# Nanobody variants against a bacterial HigB family toxin

Target, a HigB family toxin from a type II toxin-antitoxin system: MRIIAWSTLAAYVEGHPETAVPLTRWRTLLRAAKWASMDDVRRAAPNATVLNAERVKFEVAGGKHRLIVVIDFGRQIAFVKFIGTHGEYDKIDALTVSRF

Starting nanobody (VHH): QVQLVESGGGLVQAGGSLRLSCAASGRTSSIAIVGWFRQAPGKEREFVAAIRWRGGNTYYADSVKGRFTISRDNAKNTVYLQMNSLKPEDTAVYYCAATDLLTSLYSTTELYEYWGQGTQVTVSS

Folding the sequences together gives this model.
Amino acid sequence: MRIIAWSTLAAYVEGHPETAVPLTRWRTLLRAAKWASMDDVRRAAPNATVLNAERVKFEVAGGKHRLIVVIDFGRQIAFVKFIGTHGEYDKIDALTVSRF
Amino acid sequence: QVQLVESGGGLVQAGGSLRLSCAASGRTSSIAIVGWFRQAPGKEREFVAAIRWRGGNTYYADSVKGRFTISRDNAKNTVYLQMNSLKPEDTAVYYCAATDLLTSLYSTTELYEYWGQGTQVTVSS
């Protein structure tokens, strides 16, 4: 599926070098994925937590960072809504955040 | 959607020089770092040199420092590897690679998304 936008995550890597390898692996997973439902997400991604019908949280770099995406299964697009530290994640509403 | 094409490989005697080219096309504005890697038969790919696409900072493996120079032609979207004082141990397939990540992990092959086909460099004694 397509990622909108990877450039947001690439910019985050610049400030958080420990995220380079795990976000590269996440991009590889997402680009190859053809998920039709949240059950497919749960089977494929052990670091994922399904938040609702459209939102998924991923733990990154040993859980030090959180990534939230909205998945459009019909269009095969993952929209990046949040990337931040564990502490930043605790301060936002994961179900509504739209930082990007 | 970046394509990389290497050229300039060949056979050269020890002490000689070669200049490798890496021509980039497609979404070249997304490139953050271009690296050169090499692989000798029976060995893993090893880092040779890297250059930041913007700003032009350069990095070298210890084994090539002072002999190899990486550079970029901004007008041509092309990265060069000038290889001087070549040794038989420099014999390998040389690969150009690109990443859109700006990172100090420039020697880590996993971080490079785009790879060229490779060009053979053979240094005879």

The site is a helical surface of the toxin. Trp6, Ala10, Val13, Ala20, Val21 and Thr24 offer nonpolar contact, with acidic Glu14 and basic Arg25, Arg27 and Arg31 nearby. The starting nanobody meets this surface through its CDR3 loop. Residues are numbered sequentially along each chain, without an antibody numbering scheme.

All structures and binding outcomes here are computer predictions, and none has been measured. Each variant is built on, and compared with, the best design so far, called the current lead.

## CDR3 at Trp6 and the Ala20–Thr24 patch

The first variant is Leu111→Ile, at a nanobody residue that rests against the toxin's Ala20, Val21 and Thr24. It ranks worse than the starting design, which remains the current lead. The model cannot place this variant reliably. Isoleucine is as hydrophobic as leucine but branches nearer the backbone, so the cost probably comes from shape.

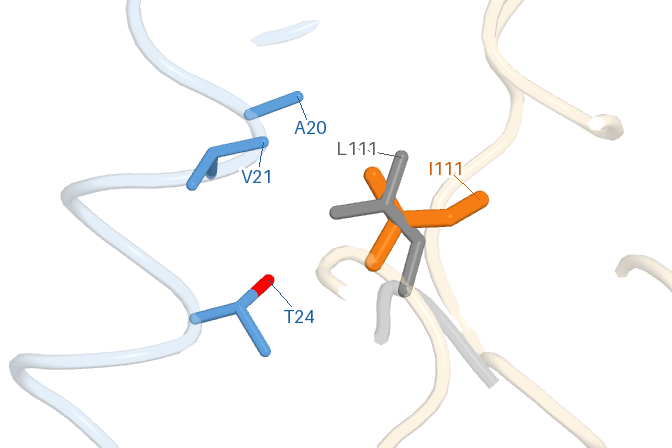
Leu111→Ile beside toxin Ala20, Val21 and Thr24, with the old side chain in gray, the new one in orange and toxin residues in blue. Each close-up shows one of several predicted models, with close polar atoms joined by dashes; the description keeps to bonds found in a majority of the models.

Leu101→Gly removes a nanobody side chain that lies against the toxin's Trp6, Ala10 and Val13. Predicted binding is far weaker, and the change is dropped. No dependable bound structure emerges. Glycine would leave this nonpolar patch uncovered and could also loosen the loop.

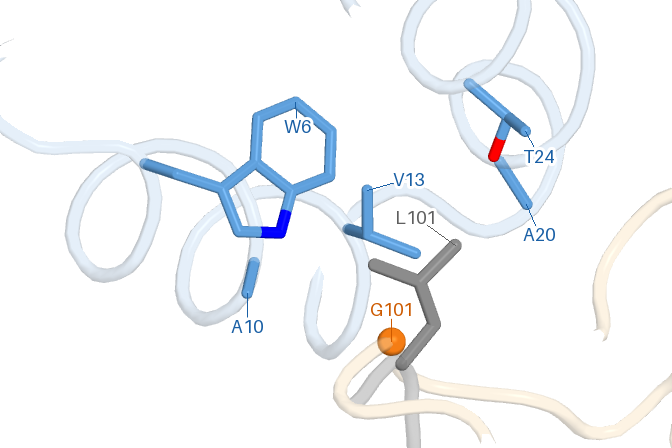
Leu101→Gly, overlaid on the earlier design's pose, with toxin Trp6, Ala10, Val13, Ala20 and Thr24.

Asp100→Ile replaces the neighboring nanobody residue, which hydrogen-bonds to the toxin's Trp6 and forms a salt bridge with Arg27. The variant ranks far worse and is set aside. Its placement is uncertain, but a hydrocarbon side chain can supply neither polar interaction, which likely explains the loss.

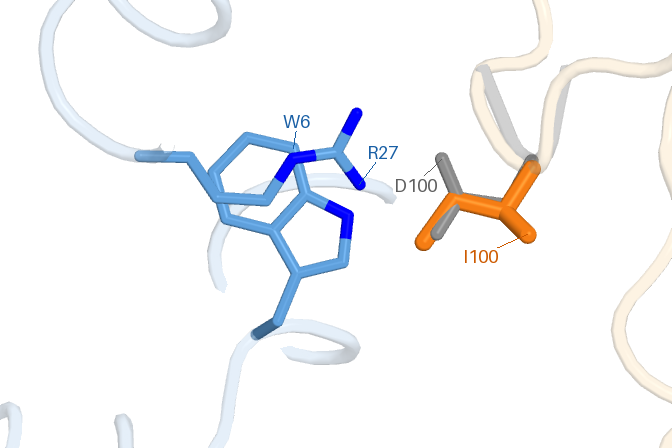
Asp100→Ile, overlaid on the earlier design's pose, near toxin Trp6 and Arg27.

## The Val21 and Glu14 contacts

Thr108→Asn alters a CDR3 residue that has no consistent contact with the toxin. This variant ranks better and becomes the current lead. Asn108 only grazes the toxin's Val21, too little to explain the gain; an effect on loop conformation is possible.

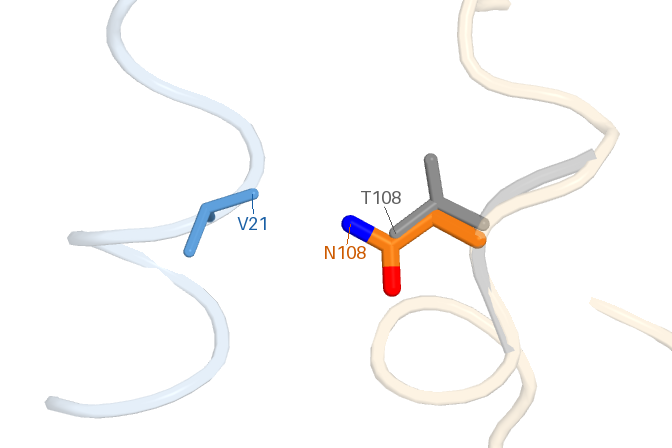
Thr108→Asn near toxin Val21.

Leu111→Ile is now tested with Asn108 present, again replacing the leucine that lies on the toxin's Ala20, Val21 and Thr24. Predicted binding is weaker, so leucine stays. Ile111 merely brushes those residues, and the nanobody's Glu110 stops packing against toxin Arg25. Elsewhere, nanobody Gln1 gains a hydrogen bond to Arg31, Asp100 settles against Trp6 and Leu101 reaches Ala20. These additions apparently fail to offset the looser fit around position 111.

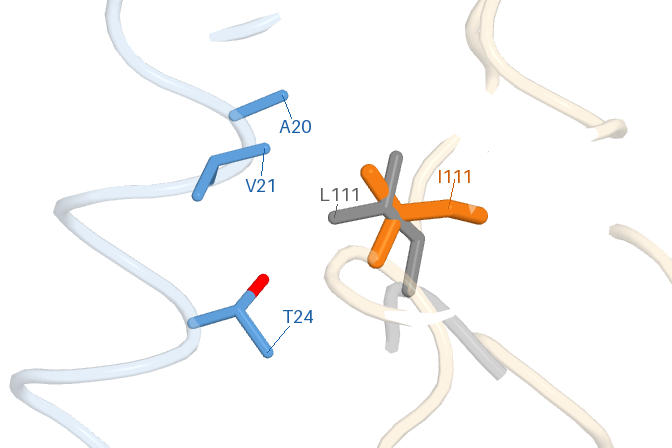
Leu111→Ile in the Asn108 background, with toxin Ala20, Val21 and Thr24.

Leu102→Thr shortens the nanobody side chain that lies along the toxin's Glu14. The result ranks far worse, and the current lead stands. The model finds no convincing arrangement for the complex. Threonine may be too short to cover the glutamate's methylene groups as leucine does.

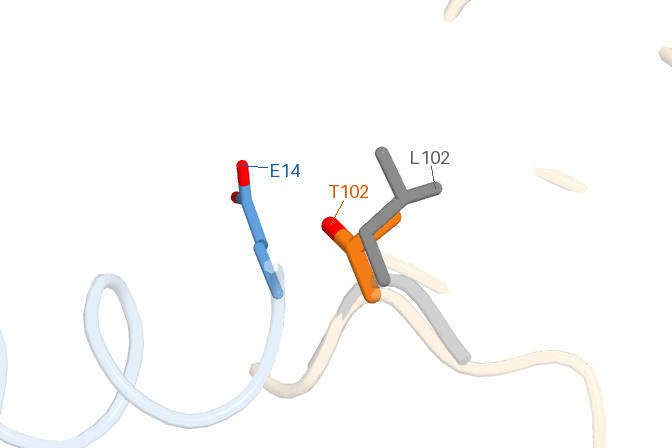
Leu102→Thr next to toxin Glu14.

## The end of CDR3, facing Thr24 and Arg27

One variant combines Leu105→Val, Leu111→Ile and Glu113→Leu. Beforehand, the nanobody's Leu105 skims toxin Ala20 and Val21, Leu111 sits on Ala20, Val21 and Thr24, and Glu113 forms salt bridges with Arg27 and Arg31. Predicted binding is stronger, and all three changes enter the current lead.

Val105 lightly touches the toxin's Pro17 and Ala20, Ile111 fits against Ala20 and Val21, and Leu113 gives up the salt bridges to lie on Thr24 and Arg27. Nanobody Leu101 and Thr103 now reach Ala20, while Glu110 shifts its packing from Arg25 to Val21. Leu113 may cover the part of Thr24 that isoleucine leaves open, which would explain why a change that is unfavorable alone is accommodated here. The gain cannot be assigned to any one of the three.

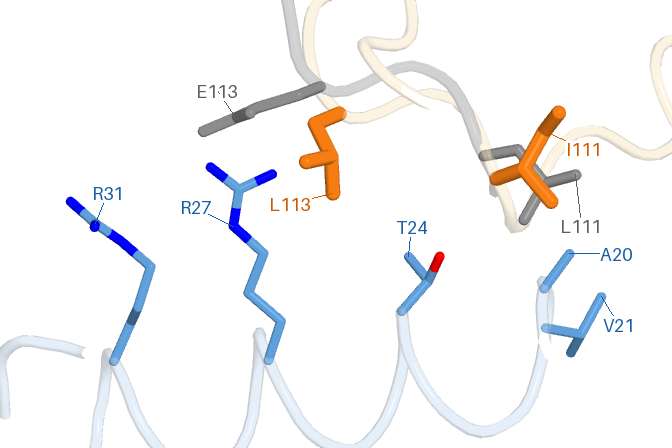
Leu111→Ile and Glu113→Leu with toxin Ala20, Val21, Thr24, Arg27 and Arg31.

Tyr114→Lys replaces a CDR3 aromatic residue that has only glancing contact with the toxin's Arg27. It ranks far better and is carried forward. Lys114 makes no persistent contact with the toxin, and the nanobody's Leu113 no longer packs against Arg27. The contacts do not account for this large gain, which might instead reflect how the base of the loop is arranged.

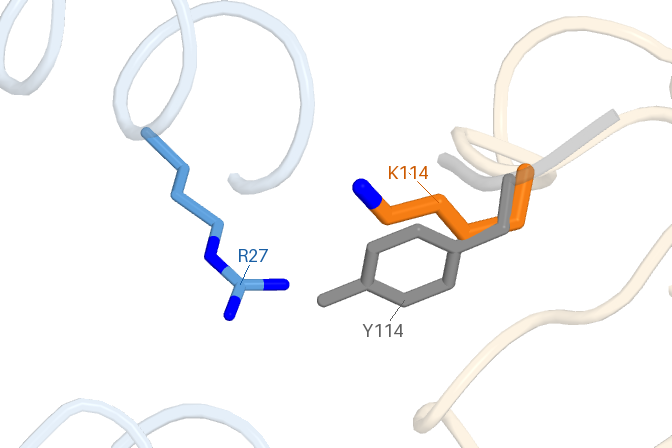
Tyr114→Lys near toxin Arg27.

## The nonpolar surface and its edges

Leu101→Arg puts a charge on the nanobody residue that now spans the toxin's Trp6, Ala10, Val13 and Ala20. Predicted binding is far weaker, and Leu101 is retained. No reliable binding geometry is found. Arginine is probably too long and too polar for this patch; together with the glycine result, this suggests a need for a nonpolar side chain of about leucine's size.

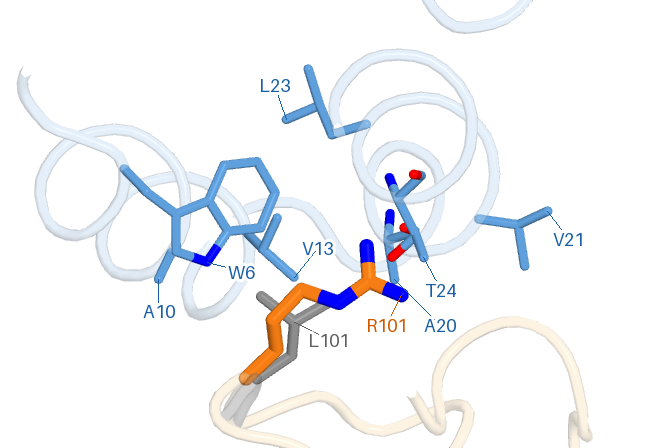
Leu101→Arg, overlaid on the earlier design's pose, among toxin Trp6, Ala10, Val13, Ala20, Val21, Leu23 and Thr24.

Leu102→Tyr places an aromatic ring where the nanobody's leucine meets toxin Glu14. Ranking better, this variant takes over as the current lead. Tyr102 keeps the contact with Glu14, and Arg54 in the nanobody's CDR2 now forms a salt bridge with the same glutamate. The broad ring may hold Glu14 where the arginine can reach it. A preference for bulk here would also fit the loss seen with threonine.

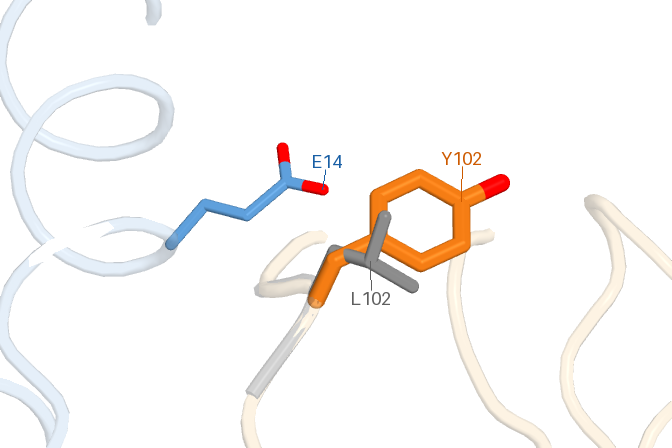
Leu102→Tyr against toxin Glu14.

Leu113→Pro changes the nanobody residue resting on the toxin's Thr24. The variant ranks worse and is not kept. Pro113 loses that contact and only brushes Arg27. Its ring likely lacks leucine's reach and may constrain the backbone.

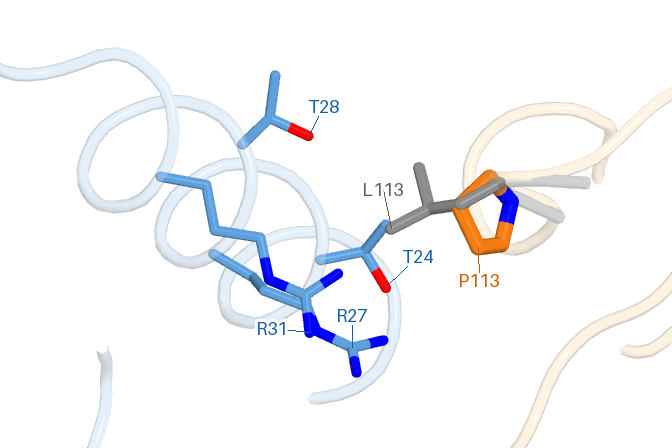
Leu113→Pro with toxin Thr24, Arg27, Thr28 and Arg31.

## Trp6, Arg27 and the adjoining contacts

Asp100→Tyr introduces a large side chain at the nanobody position that hydrogen-bonds to toxin Trp6 and pairs with Arg27. Predicted binding is far weaker, leaving the current lead in place. The complex has no trustworthy modelled pose. Tyrosine can form hydrogen bonds, but it lacks the charge and probably crowds the site.

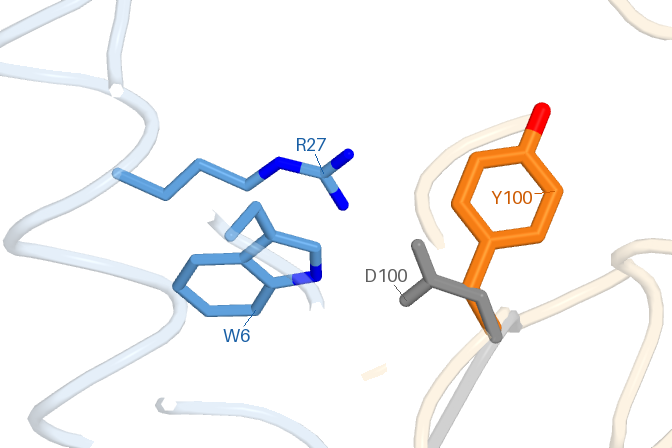
Asp100→Tyr, overlaid on the earlier design's pose, near toxin Trp6 and Arg27.

Asp100→Asn, Tyr102→Arg and Ile111→Leu are made together. In the current lead, these nanobody residues respectively engage the toxin's Trp6 and Arg27, cover Glu14, and lie on Ala20 and Val21. The combination ranks far worse and is discarded. The model cannot position it with confidence. Losing the charge at position 100 is a plausible cause, but this variant does not separate the three effects.

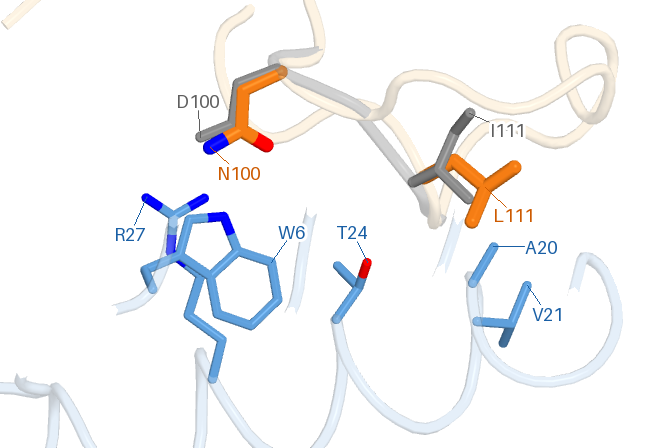
Ile111→Leu and Asp100→Asn, overlaid on the earlier design's pose, with toxin Trp6, Ala20, Val21, Thr24 and Arg27.

Another variant joins Arg54→Lys, Asp100→Gln and Asn108→Asp. The nanobody's Arg54 pairs with toxin Glu14, Asp100 links Trp6 and Arg27, and Asn108 grazes Val21. Here predicted binding is far weaker, and none of the changes is adopted. The bound structure is uncertain. Glutamine is neutral and longer than aspartate, so it could disrupt the Arg27 pairing, although the other changes may contribute.

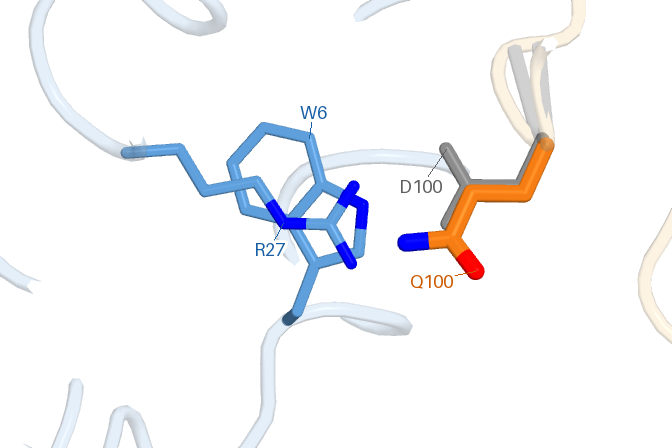
Asp100→Gln, overlaid on the earlier design's pose, near toxin Trp6 and Arg27.

Leu113→Ser puts a small polar side chain in place of the nanobody leucine on toxin Thr24. It ranks far worse, so Leu113 remains. No well-defined complex is predicted. Like proline, serine probably cannot cover Thr24, and it offers neither leucine's nonpolar surface nor the original glutamate's salt bridges.

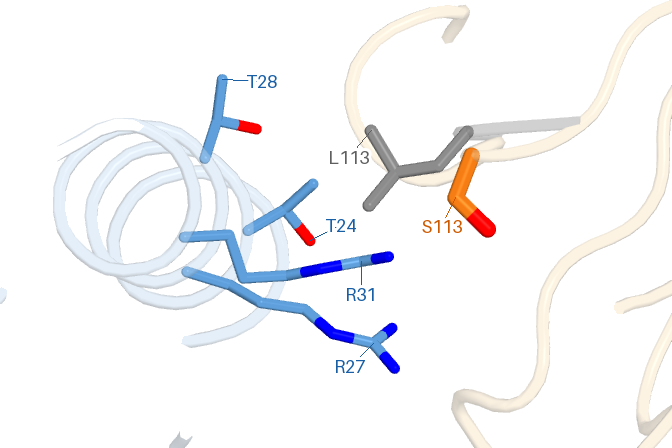
Leu113→Ser with toxin Thr24, Arg27, Thr28 and Arg31.

Asp100→Asn on its own preserves the approximate size of the nanobody residue that contacts toxin Trp6 and Arg27, while neutralizing it. Predicted binding is far weaker, and the aspartate is kept. The model again yields no reliable pose. This close substitution points to the carboxylate as the key feature, consistent with every other replacement at position 100. It could also suffice to explain the earlier combination containing Asn100, so little can be concluded about Arg102 or the return to Leu111.

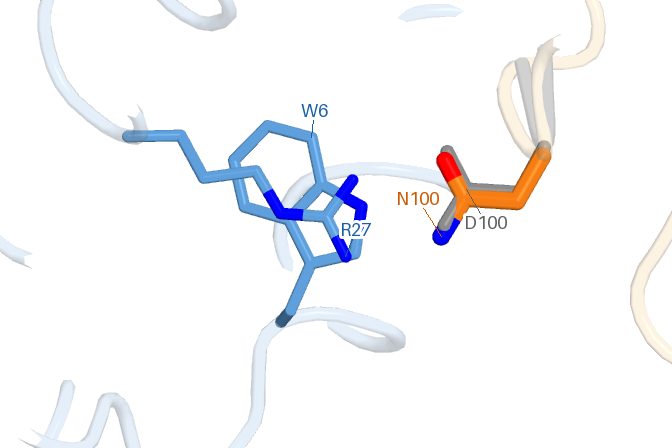
Asp100→Asn, overlaid on the earlier design's pose, near toxin Trp6 and Arg27.

Ile111→Thr keeps the branched shape of the nanobody residue on toxin Ala20 and Val21, but makes it smaller and adds a hydroxyl. This variant ranks far worse and is rejected. Its position on the toxin is unresolved. The likely cost is reduced nonpolar contact, with a polar group facing side chains that cannot hydrogen-bond to it.

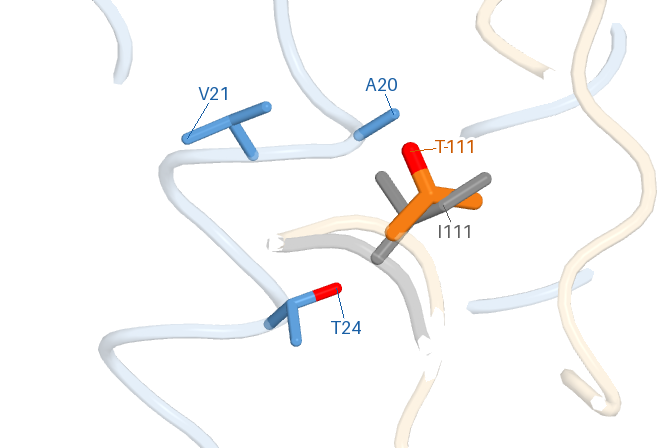
Ile111→Thr beside toxin Ala20, Val21 and Thr24.

## The complete interface

The best design overall carries Leu102→Tyr, Leu105→Val, Thr108→Asn, Leu111→Ile, Glu113→Leu and Tyr114→Lys. It ranks far better than the starting nanobody, and its interface is modelled with confidence.

Final sequence: QVQLVESGGGLVQAGGSLRLSCAASGRTSSIAIVGWFRQAPGKEREFVAAIRWRGGNTYYADSVKGRFTISRDNAKNTVYLQMNSLKPEDTAVYYCAATDLYTSVYSNTEIYLKWGQGTQVTVSS

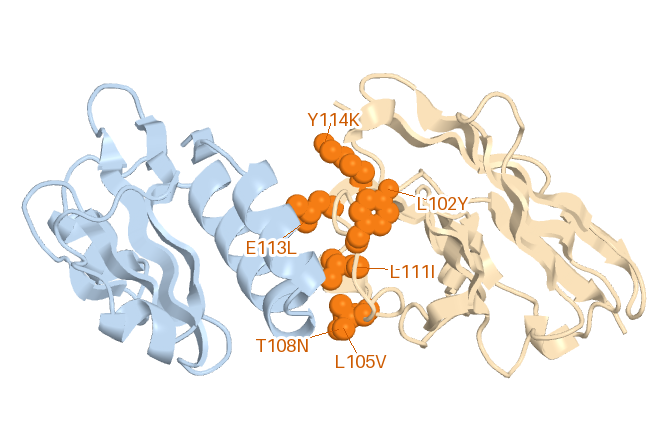
The whole final complex, with the toxin in pale blue, the nanobody in pale orange and side chains that differ from the start as orange spheres.

The predictions favor a CDR3 that lays nonpolar side chains across the toxin's helices, with charged partners around them. Nanobody position 100 calls for aspartate, engaging toxin Trp6 and Arg27, and position 101 for leucine over Trp6, Ala10, Val13 and Ala20. At toxin Glu14, the preferred arrangement is a bulky tyrosine at 102, accompanied by a salt bridge from Arg54.

Toxin Ala20, Val21 and Thr24 are best covered by aliphatic residues at 111 and 113, with Ile111 favored only as part of the combination with Val105 and Leu113. Nanobody Thr103 adds contact with Ala20, and Glu110 lies on Val21 while pairing with Arg25, though neither is varied here. Asn108 and especially Lys114 improve predicted binding despite little or no direct contact.

The predictions argue against neutralizing position 100, stripping or charging the side chain at 101, shortening 102 or 111 to threonine, and placing proline or serine at 113.